# Substitutions in a nanobody against a Staphylococcus metalloregulator

The target, a Staphylococcus metalloregulator (possibly a single domain): MLTEEKEDYLKAILTHDGDRSFVSNKTLSQYLNIKPPSVSEMVSRLEKSGYVTTKPYKGVQLSEQGLTYTLDIIKKAPITRIIFN

The starting nanobody, numbered sequentially along its chain: QVQLVESGGRLVQTGGSLRLSCAASGDTFRIYRMGWFRQAPGKEREFVAAIRWIDGSTYYADSVAGRFTISRDNAKNTVALQMNSLKPEDTAIYYCAAEVLTRSLTFTSYWGQGTQVTVSS

Backbone model:
């Protein structure tokens, strides 16, 4: 389980379409109200842990592991279950 | 708010085929899953088929596996249900359902009004 701060980053990336495209560090900085050097440092940690990928001048995108983890914490259940109510 | 509109339900003969369609419109951020449920008179609504948007994985109730095929059109937020080898037991109102992730990261389920499928013997 990741820290609350790391999970907030992953959720922010998802909210800004980071499951389909790259999200700029500027977008994350503005959304999270966190200074750019701190955003860069956290993104690097998340990439090292395999939750995101980065691309120069494009920003950060969720990896498959990162997307699965983020959806699981939001849904509070594994995404492999089919539940309709 | 999201609206689901089904179409294609009609009367068909046993052994026949029918294709249902469902379109989602409105305030979607991400469709997570879409699928079909059905309800015959006097019975509980039961799961028929679903497709997960992230990877296109499909899921079927045992009673329809091998006869029904669910498919999607990502560009149109549309799913279709191809129903083959229809039996009288398939007679029901077929409801489209969607599980939608909102931009506030909350999952919400939506239902259509239903389309009647009647399979005569």
């Amino acid at each position: 389980m990741l820290t609350e701060e790391k999970e907030d980053y992953l959720k922010a990336i998802l909210t800004h379409d980071g499951d389909r495209s790259f999200v700029s560090n500027k977008t994350l900085s503005q959304y999270l109200n966190i200074k750019p050097p701190s955003v860069s440092e956290m993104v690097s940690r998340l990439e090292k842990s395999g939750y995101v990928t980065t691309k120069p001048y494009k920003g950060v995108q969720l990896s498959e592991q990162g997307l699965t983890y983020t959806l699981d914490i939001i849904k509070k259940a594994p995404i492999t279950r089919i539940i309709f109510n | 708010q999201v609206q689901l509109v089904e179409s294609g339900g009609r009367l068909v003969q046993t052994g026949g085929s029918l294709r249902l369609s469902c379109a989602a419109s409105g305030d979607t951020f991400r469709i997570y899953r879409m699928g079909w449920f059905r309800q015959a008179p006097g019975k509980e609504r039961e799961f028929v088929a679903a497709i997960r948007w992230i990877d296109g994985s499909t899921y079927y109730a045992d009673s329809v596996a091998g006869r029904f095929t669910i498919s999607r059109d990502n560009a149109k937020n549309t799913v279709a249900l191809q129903m083959n080898s229809l039996k009288p037991e398939d007679t029901a109102i077929y409801y489209c359902a969607a599980e939608v992730l909102t931009r506030s990261l909350t999952f919400t389920s939506y239902w259509g009004q239903g389309t009647q499928v009647t399979v005569s013997s």

All structures and binding effects described here were computed, not measured.

## L105T/S109Y

With L105T/S109Y installed in CDR3, the nanobody was predicted to be an inferior binder. Neither this candidate nor the starting design could be placed reliably on the target, so contacts offered no explanation. The starting design remained the incumbent.

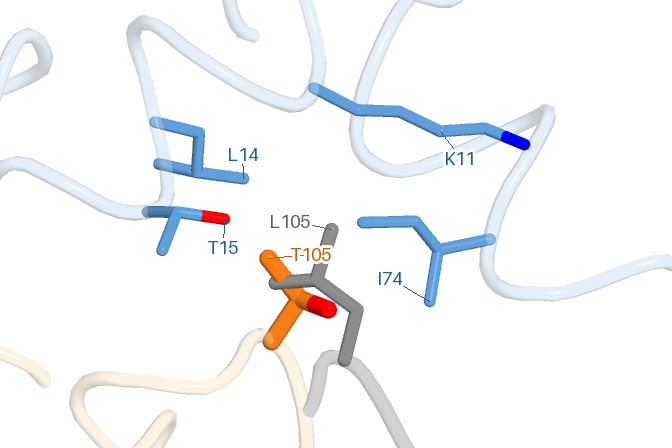
L105T near target K11, L14, T15 and I74, with the old side chain gray, the new one orange and target residues blue. Only one of the repeated predictions is pictured each time, with dashes for its possible hydrogen bonds; a bond that most other predictions lack is treated as absent in the text.

## L105I

The L105I variant was expected to bind less tightly than the incumbent and was dropped. Isoleucine kept this CDR3 position hydrophobic while moving the branch nearer the backbone, but the binding mode stayed uncertain and the cause unknown.

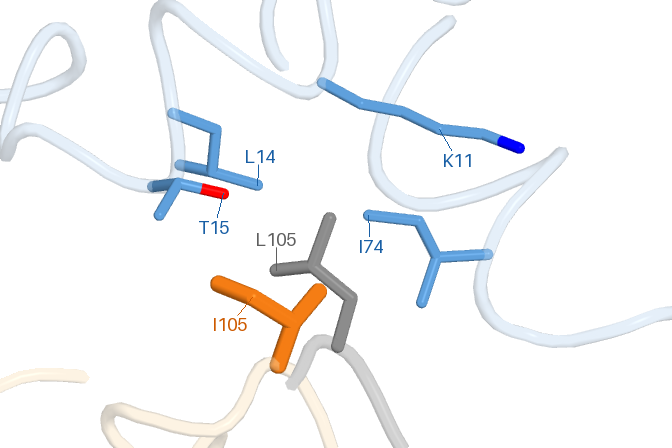
L105I beside target K11, L14, T15 and I74.

## R30S/Y59L/A97P

Per the model, R30S/Y59L/A97P probably lowered affinity. The candidate removed a charge from CDR1 and an aromatic ring from CDR2, and constrained the base of CDR3. Without a dependable structure, no single substitution could be blamed, and none was kept.

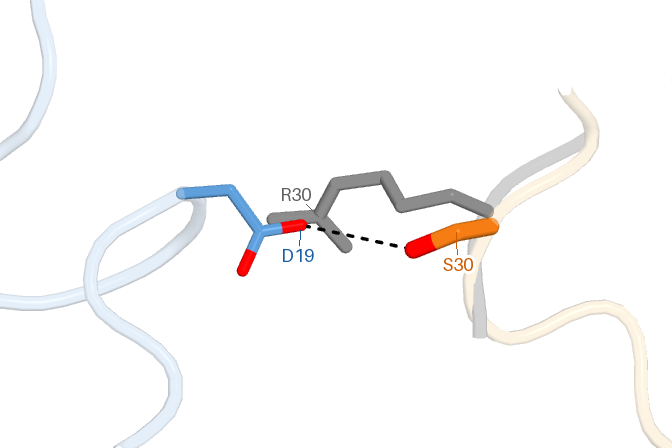
R30S near target D19, with the old binder laid onto the new pose.

## S109P

With S109P installed, the nanobody was predicted to be a superior binder and became the incumbent. A well-defined complex emerged, with CDR3 P109 against target R81 and I83. Proline restricts the backbone, so it may have steadied the loop in a shape that suited the target.

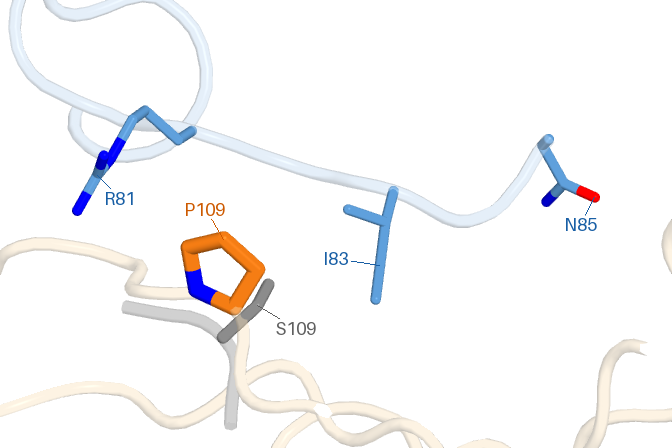
S109P with target R81, I83 and N85.

## R103Y

The R103Y variant was expected to bind far less tightly and was rejected. In CDR3, R103 had formed a salt bridge with target D17 and hydrogen bonds with target T15. Tyrosine could not supply the positive charge, which plausibly explained why the model no longer settled on a pose.

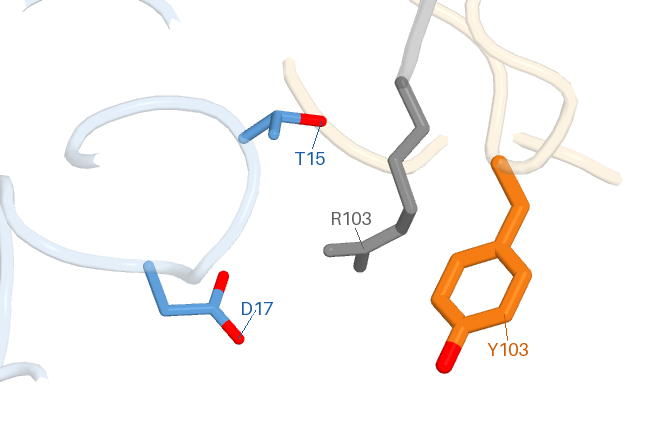
R103Y near target T15 and D17, with the variant laid onto the earlier pose.

## F107Y

Per the model, F107Y probably lowered affinity, so phenylalanine stayed. CDR3 F107 had rested against target I74, K75 and T80, with a backbone hydrogen bond to target R81. The variant's placement was uncertain, perhaps because a largely nonpolar site accommodated the added hydroxyl poorly.

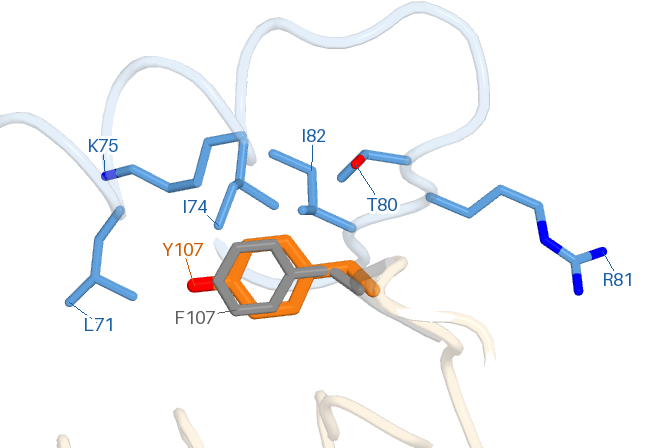
F107Y near target I74, K75, T80 and R81, with the variant laid onto the earlier pose.

## I54L

With I54L installed, the nanobody was predicted to bind better, and the substitution was carried forward. Both isomers at this CDR2 position touched target L67. Elsewhere, binder Y32 gained contact with target L71 and binder F107 a backbone hydrogen bond to target T80, suggesting that leucine allowed better seating. Binder R33, however, now lay near the like charge of target K75.

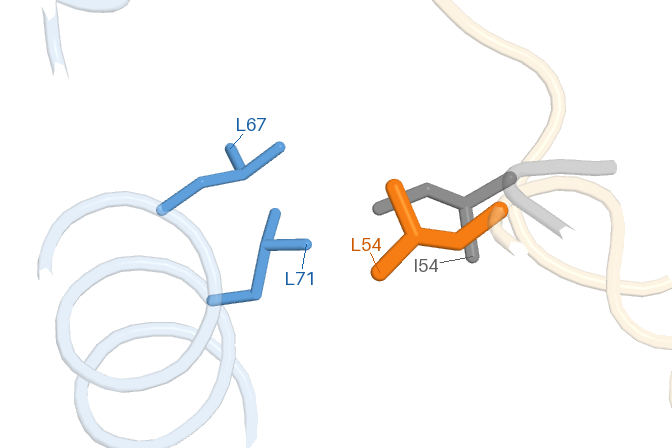
I54L with target L67 and L71.

## R33A/Y59L/L101F

The R33A/Y59L/L101F variant was expected to bind more tightly and became the incumbent, in a shifted pose. In CDR1, alanine gave up R33's contacts with target F84 and touched target I83, while removing the charge beside target K75. CDR2 L59 reached target T80, whereas tyrosine had lacked a steady partner.

In CDR3, L101 had touched target I74, but the larger F101 spanned target L14, D19, L67 and L71. Reduced repulsion and broader hydrophobic contact were both plausible contributors, though their effects were not separated.

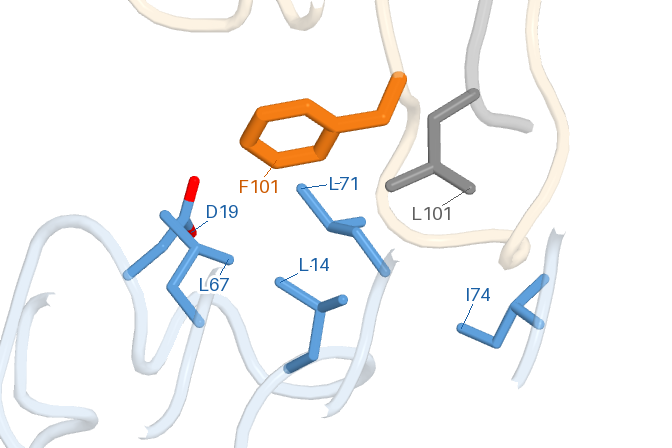
L101F with target L14, D19, L67, L71 and I74.

## A97W

Per the model, A97W probably lowered affinity, and it was discarded. At the base of CDR3, A97 had lain against target F84. Tryptophan met target I82 instead, the pose moved, and framework F37 lost its own contact with target F84. The indole was probably too bulky for the existing arrangement.

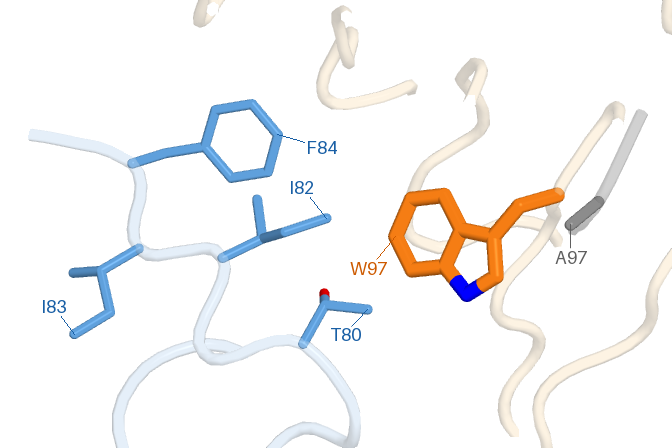
A97W with target T80, I82, I83 and F84.

## E99N/F101L

With E99N/F101L installed in CDR3, the nanobody was predicted to be a far inferior binder, and the incumbent stood. E99 had formed a salt bridge with target K75, whereas neutral N99 merely touched target F84. L101 retained target L14 but lost the ring's reach to D19, L67 and L71. Either loss could have contributed.

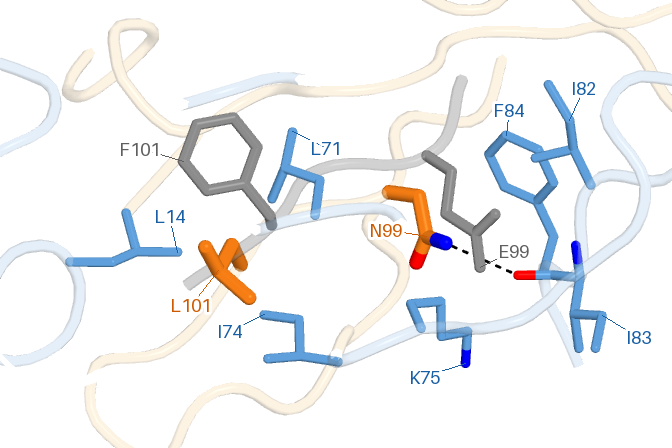
E99N/F101L with target L14, L71, K75 and F84.

## R103E

The R103E variant was expected to bind far less tightly and was rejected. CDR3 arginine had paired with target D17 and hydrogen-bonded to the backbone of target T15, but glutamate found no lasting partner. Together with R103Y, this suggested that the acidic target loop favored a positive side chain here.

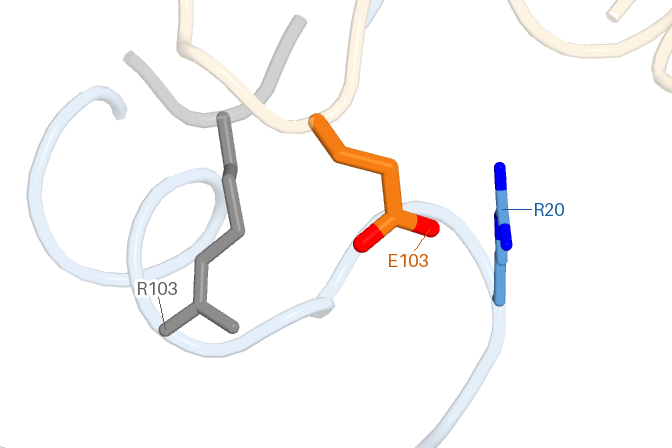
R103E with target R20, the old binder laid onto the new pose.

## R103E/P109V

Per the model, R103E/P109V probably lowered affinity sharply, and neither CDR3 substitution was kept. The arginine that engaged target T15 and D17 was again missing, and no reliable pose remained. P109 by now had no steady target contact. Since R103E alone had been very damaging, valine's effect could not be judged.

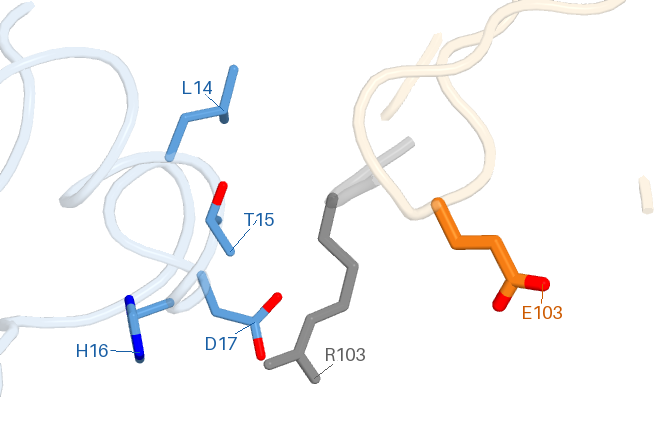
R103E near target T15 and D17, with the variant laid onto the earlier pose.

## F29S/R52W

With F29S/R52W installed, the nanobody was predicted to be a superior binder and replaced the incumbent. CDR1 F29 had leaned on target D19 and R20, whereas serine hydrogen-bonded to R20, a reasonable match for this charged loop. In CDR2, position 52 traded a salt bridge with target D72 for aromatic contact with target F84, which framework F47 also reached. Either exchange might have supplied the gain.

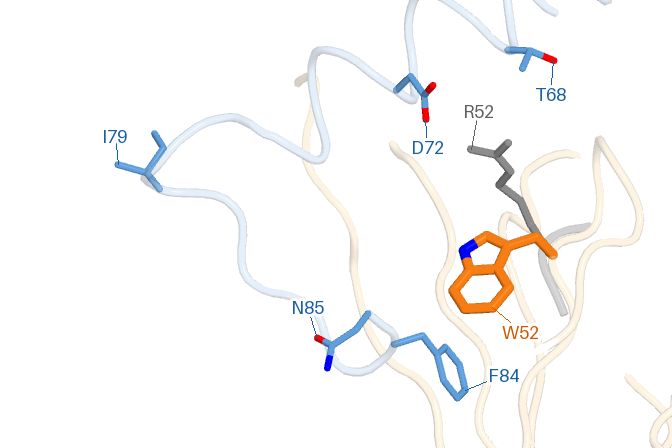
R52W with target T68, D72, I79 and F84.

## A98K/E99K

The A98K/E99K variant was expected to bind far less tightly and was dropped. In CDR3, A98 had only grazed target I83 and F84, while E99 had hydrogen-bonded to their backbone and paired with target K75. Two lysines brought positive charge toward K75, a likely reason that no convincing complex formed.

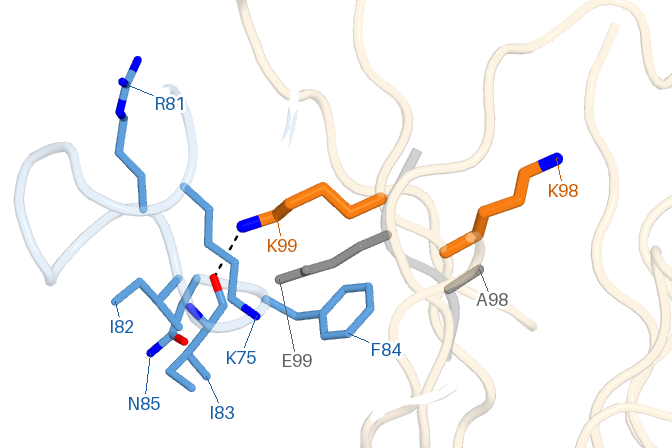
A98K/E99K with target K75, I83 and F84.

## E99D/F101L

Per the model, E99D/F101L probably lowered affinity greatly, so both CDR3 residues were left unchanged. Aspartate preserved the charge but not the salt bridge to target K75, hydrogen-bonding instead to target I79 and T80 in a shifted pose. L101 touched target L14 and I74 but missed L67 and L71. Side-chain reach may have mattered at both positions, although neither was changed alone.

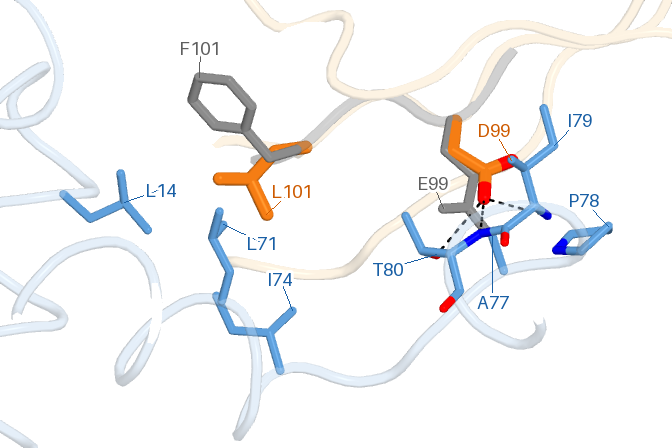
E99D/F101L with target L14, I74, I79 and T80, the old binder laid onto the new pose.

## F101N/R103F

With F101N/R103F installed, the nanobody was predicted to be a far inferior binder and was rejected. CDR3 lost both the ring covering target L14, L67 and L71 and the charge pairing with target D17. The pose became indeterminate, consistent with a polar group facing leucines and a nonpolar group facing an acid.

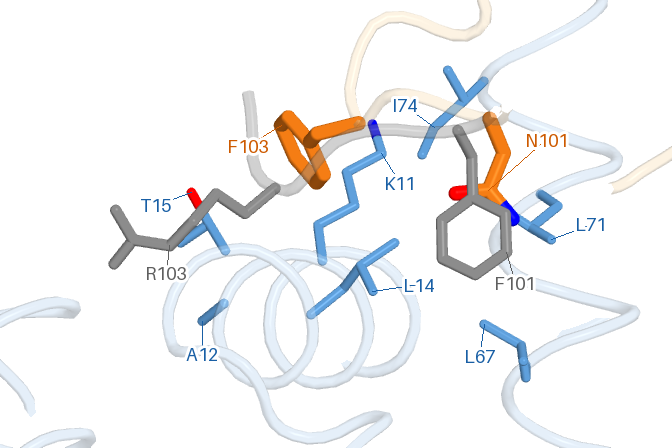
F101N/R103F near target L14, T15, L67 and L71, with the variant laid onto the earlier pose.

## Y32H/L54F/E99R

The Y32H/L54F/E99R variant was expected to bind far less tightly and was not retained. CDR1 Y32 had contacted target L71 and K75, CDR2 L54 target L67 and T68, and CDR3 E99 the charge of target K75. The variant could not be positioned with confidence. Charge reversal at 99 was a likely cause, but the smaller ring at 32 or added bulk at 54 could also have hurt.

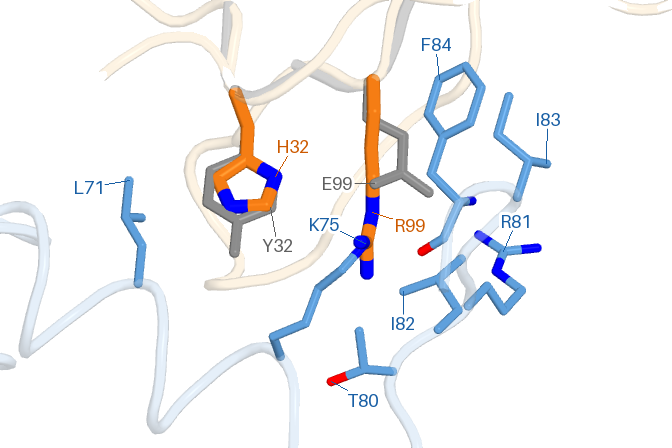
Y32H/E99R near target L71, K75, I83 and F84, with the variant laid onto the earlier pose.

## A97S/T108I

Per the model, A97S/T108I probably boosted affinity, and both CDR3 substitutions were kept. Serine stayed small and, like alanine, touched target F84. Neither residue at 108 engaged the target steadily, and a few contacts elsewhere disappeared, so the contacts did not explain the improvement.

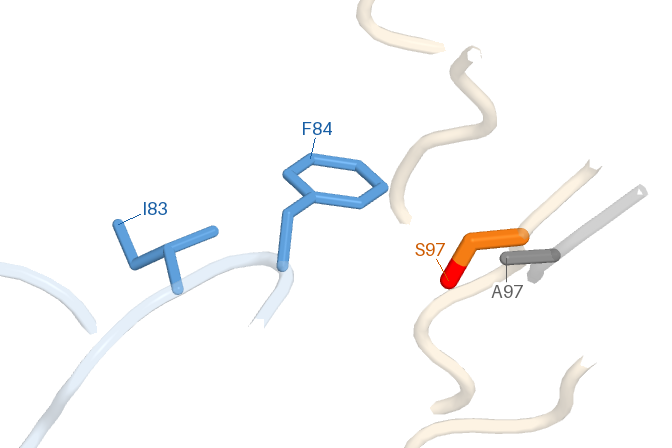
A97S with target I83 and F84.

## The final design

This last candidate was the best overall, with a confidently modelled interface and far better predicted binding than the start. It carried F29S/R33A/R52W/I54L/Y59L/A97S/L101F/T108I/S109P.

Final sequence: QVQLVESGGRLVQTGGSLRLSCAASGDTSRIYAMGWFRQAPGKEREFVAAIWWLDGSTLYADSVAGRFTISRDNAKNTVALQMNSLKPEDTAIYYCSAEVFTRSLTFIPYWGQGTQVTVSS

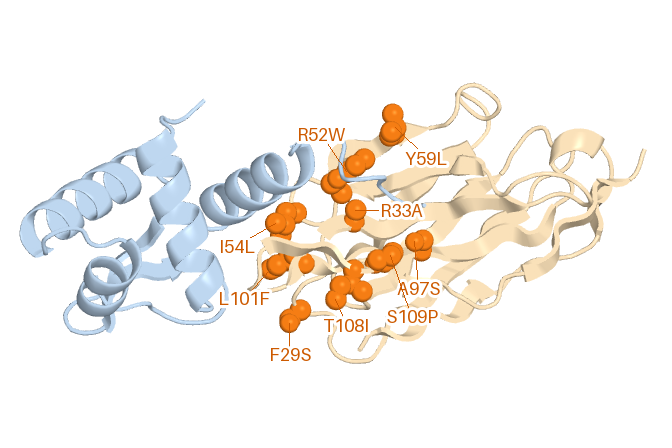
The final complex, with the target pale blue, the binder pale orange and side chains that differ from the start as orange spheres.

## What the predictions favored

The predictions favored hydrophobic coverage of the target's helices, flanked by matched charges. Binder F101, L105 and F107 together covered target L14, L67, L71 and I74, supported by Y32 and leucine at 54. Binder R103 paired with target D17, and binder E99 with target K75. In CDR1, binder D27, S29 and R30 supplied polar partners for target D17, D19 and R20.

Target F84 lay among the binder's small A33 and S97 and its aromatic framework residues F37 and W111. Proline at binder position 109 was favored despite ending without direct contact, possibly for its effect on loop shape.

The clearest changes to avoid were loss of the positive charge at binder position 103, a hydroxyl on the ring at 107 and a bulky residue at 97. Shortening, neutralizing or reversing the charge of E99 and shrinking F101 were also disfavored, though only in combined substitutions.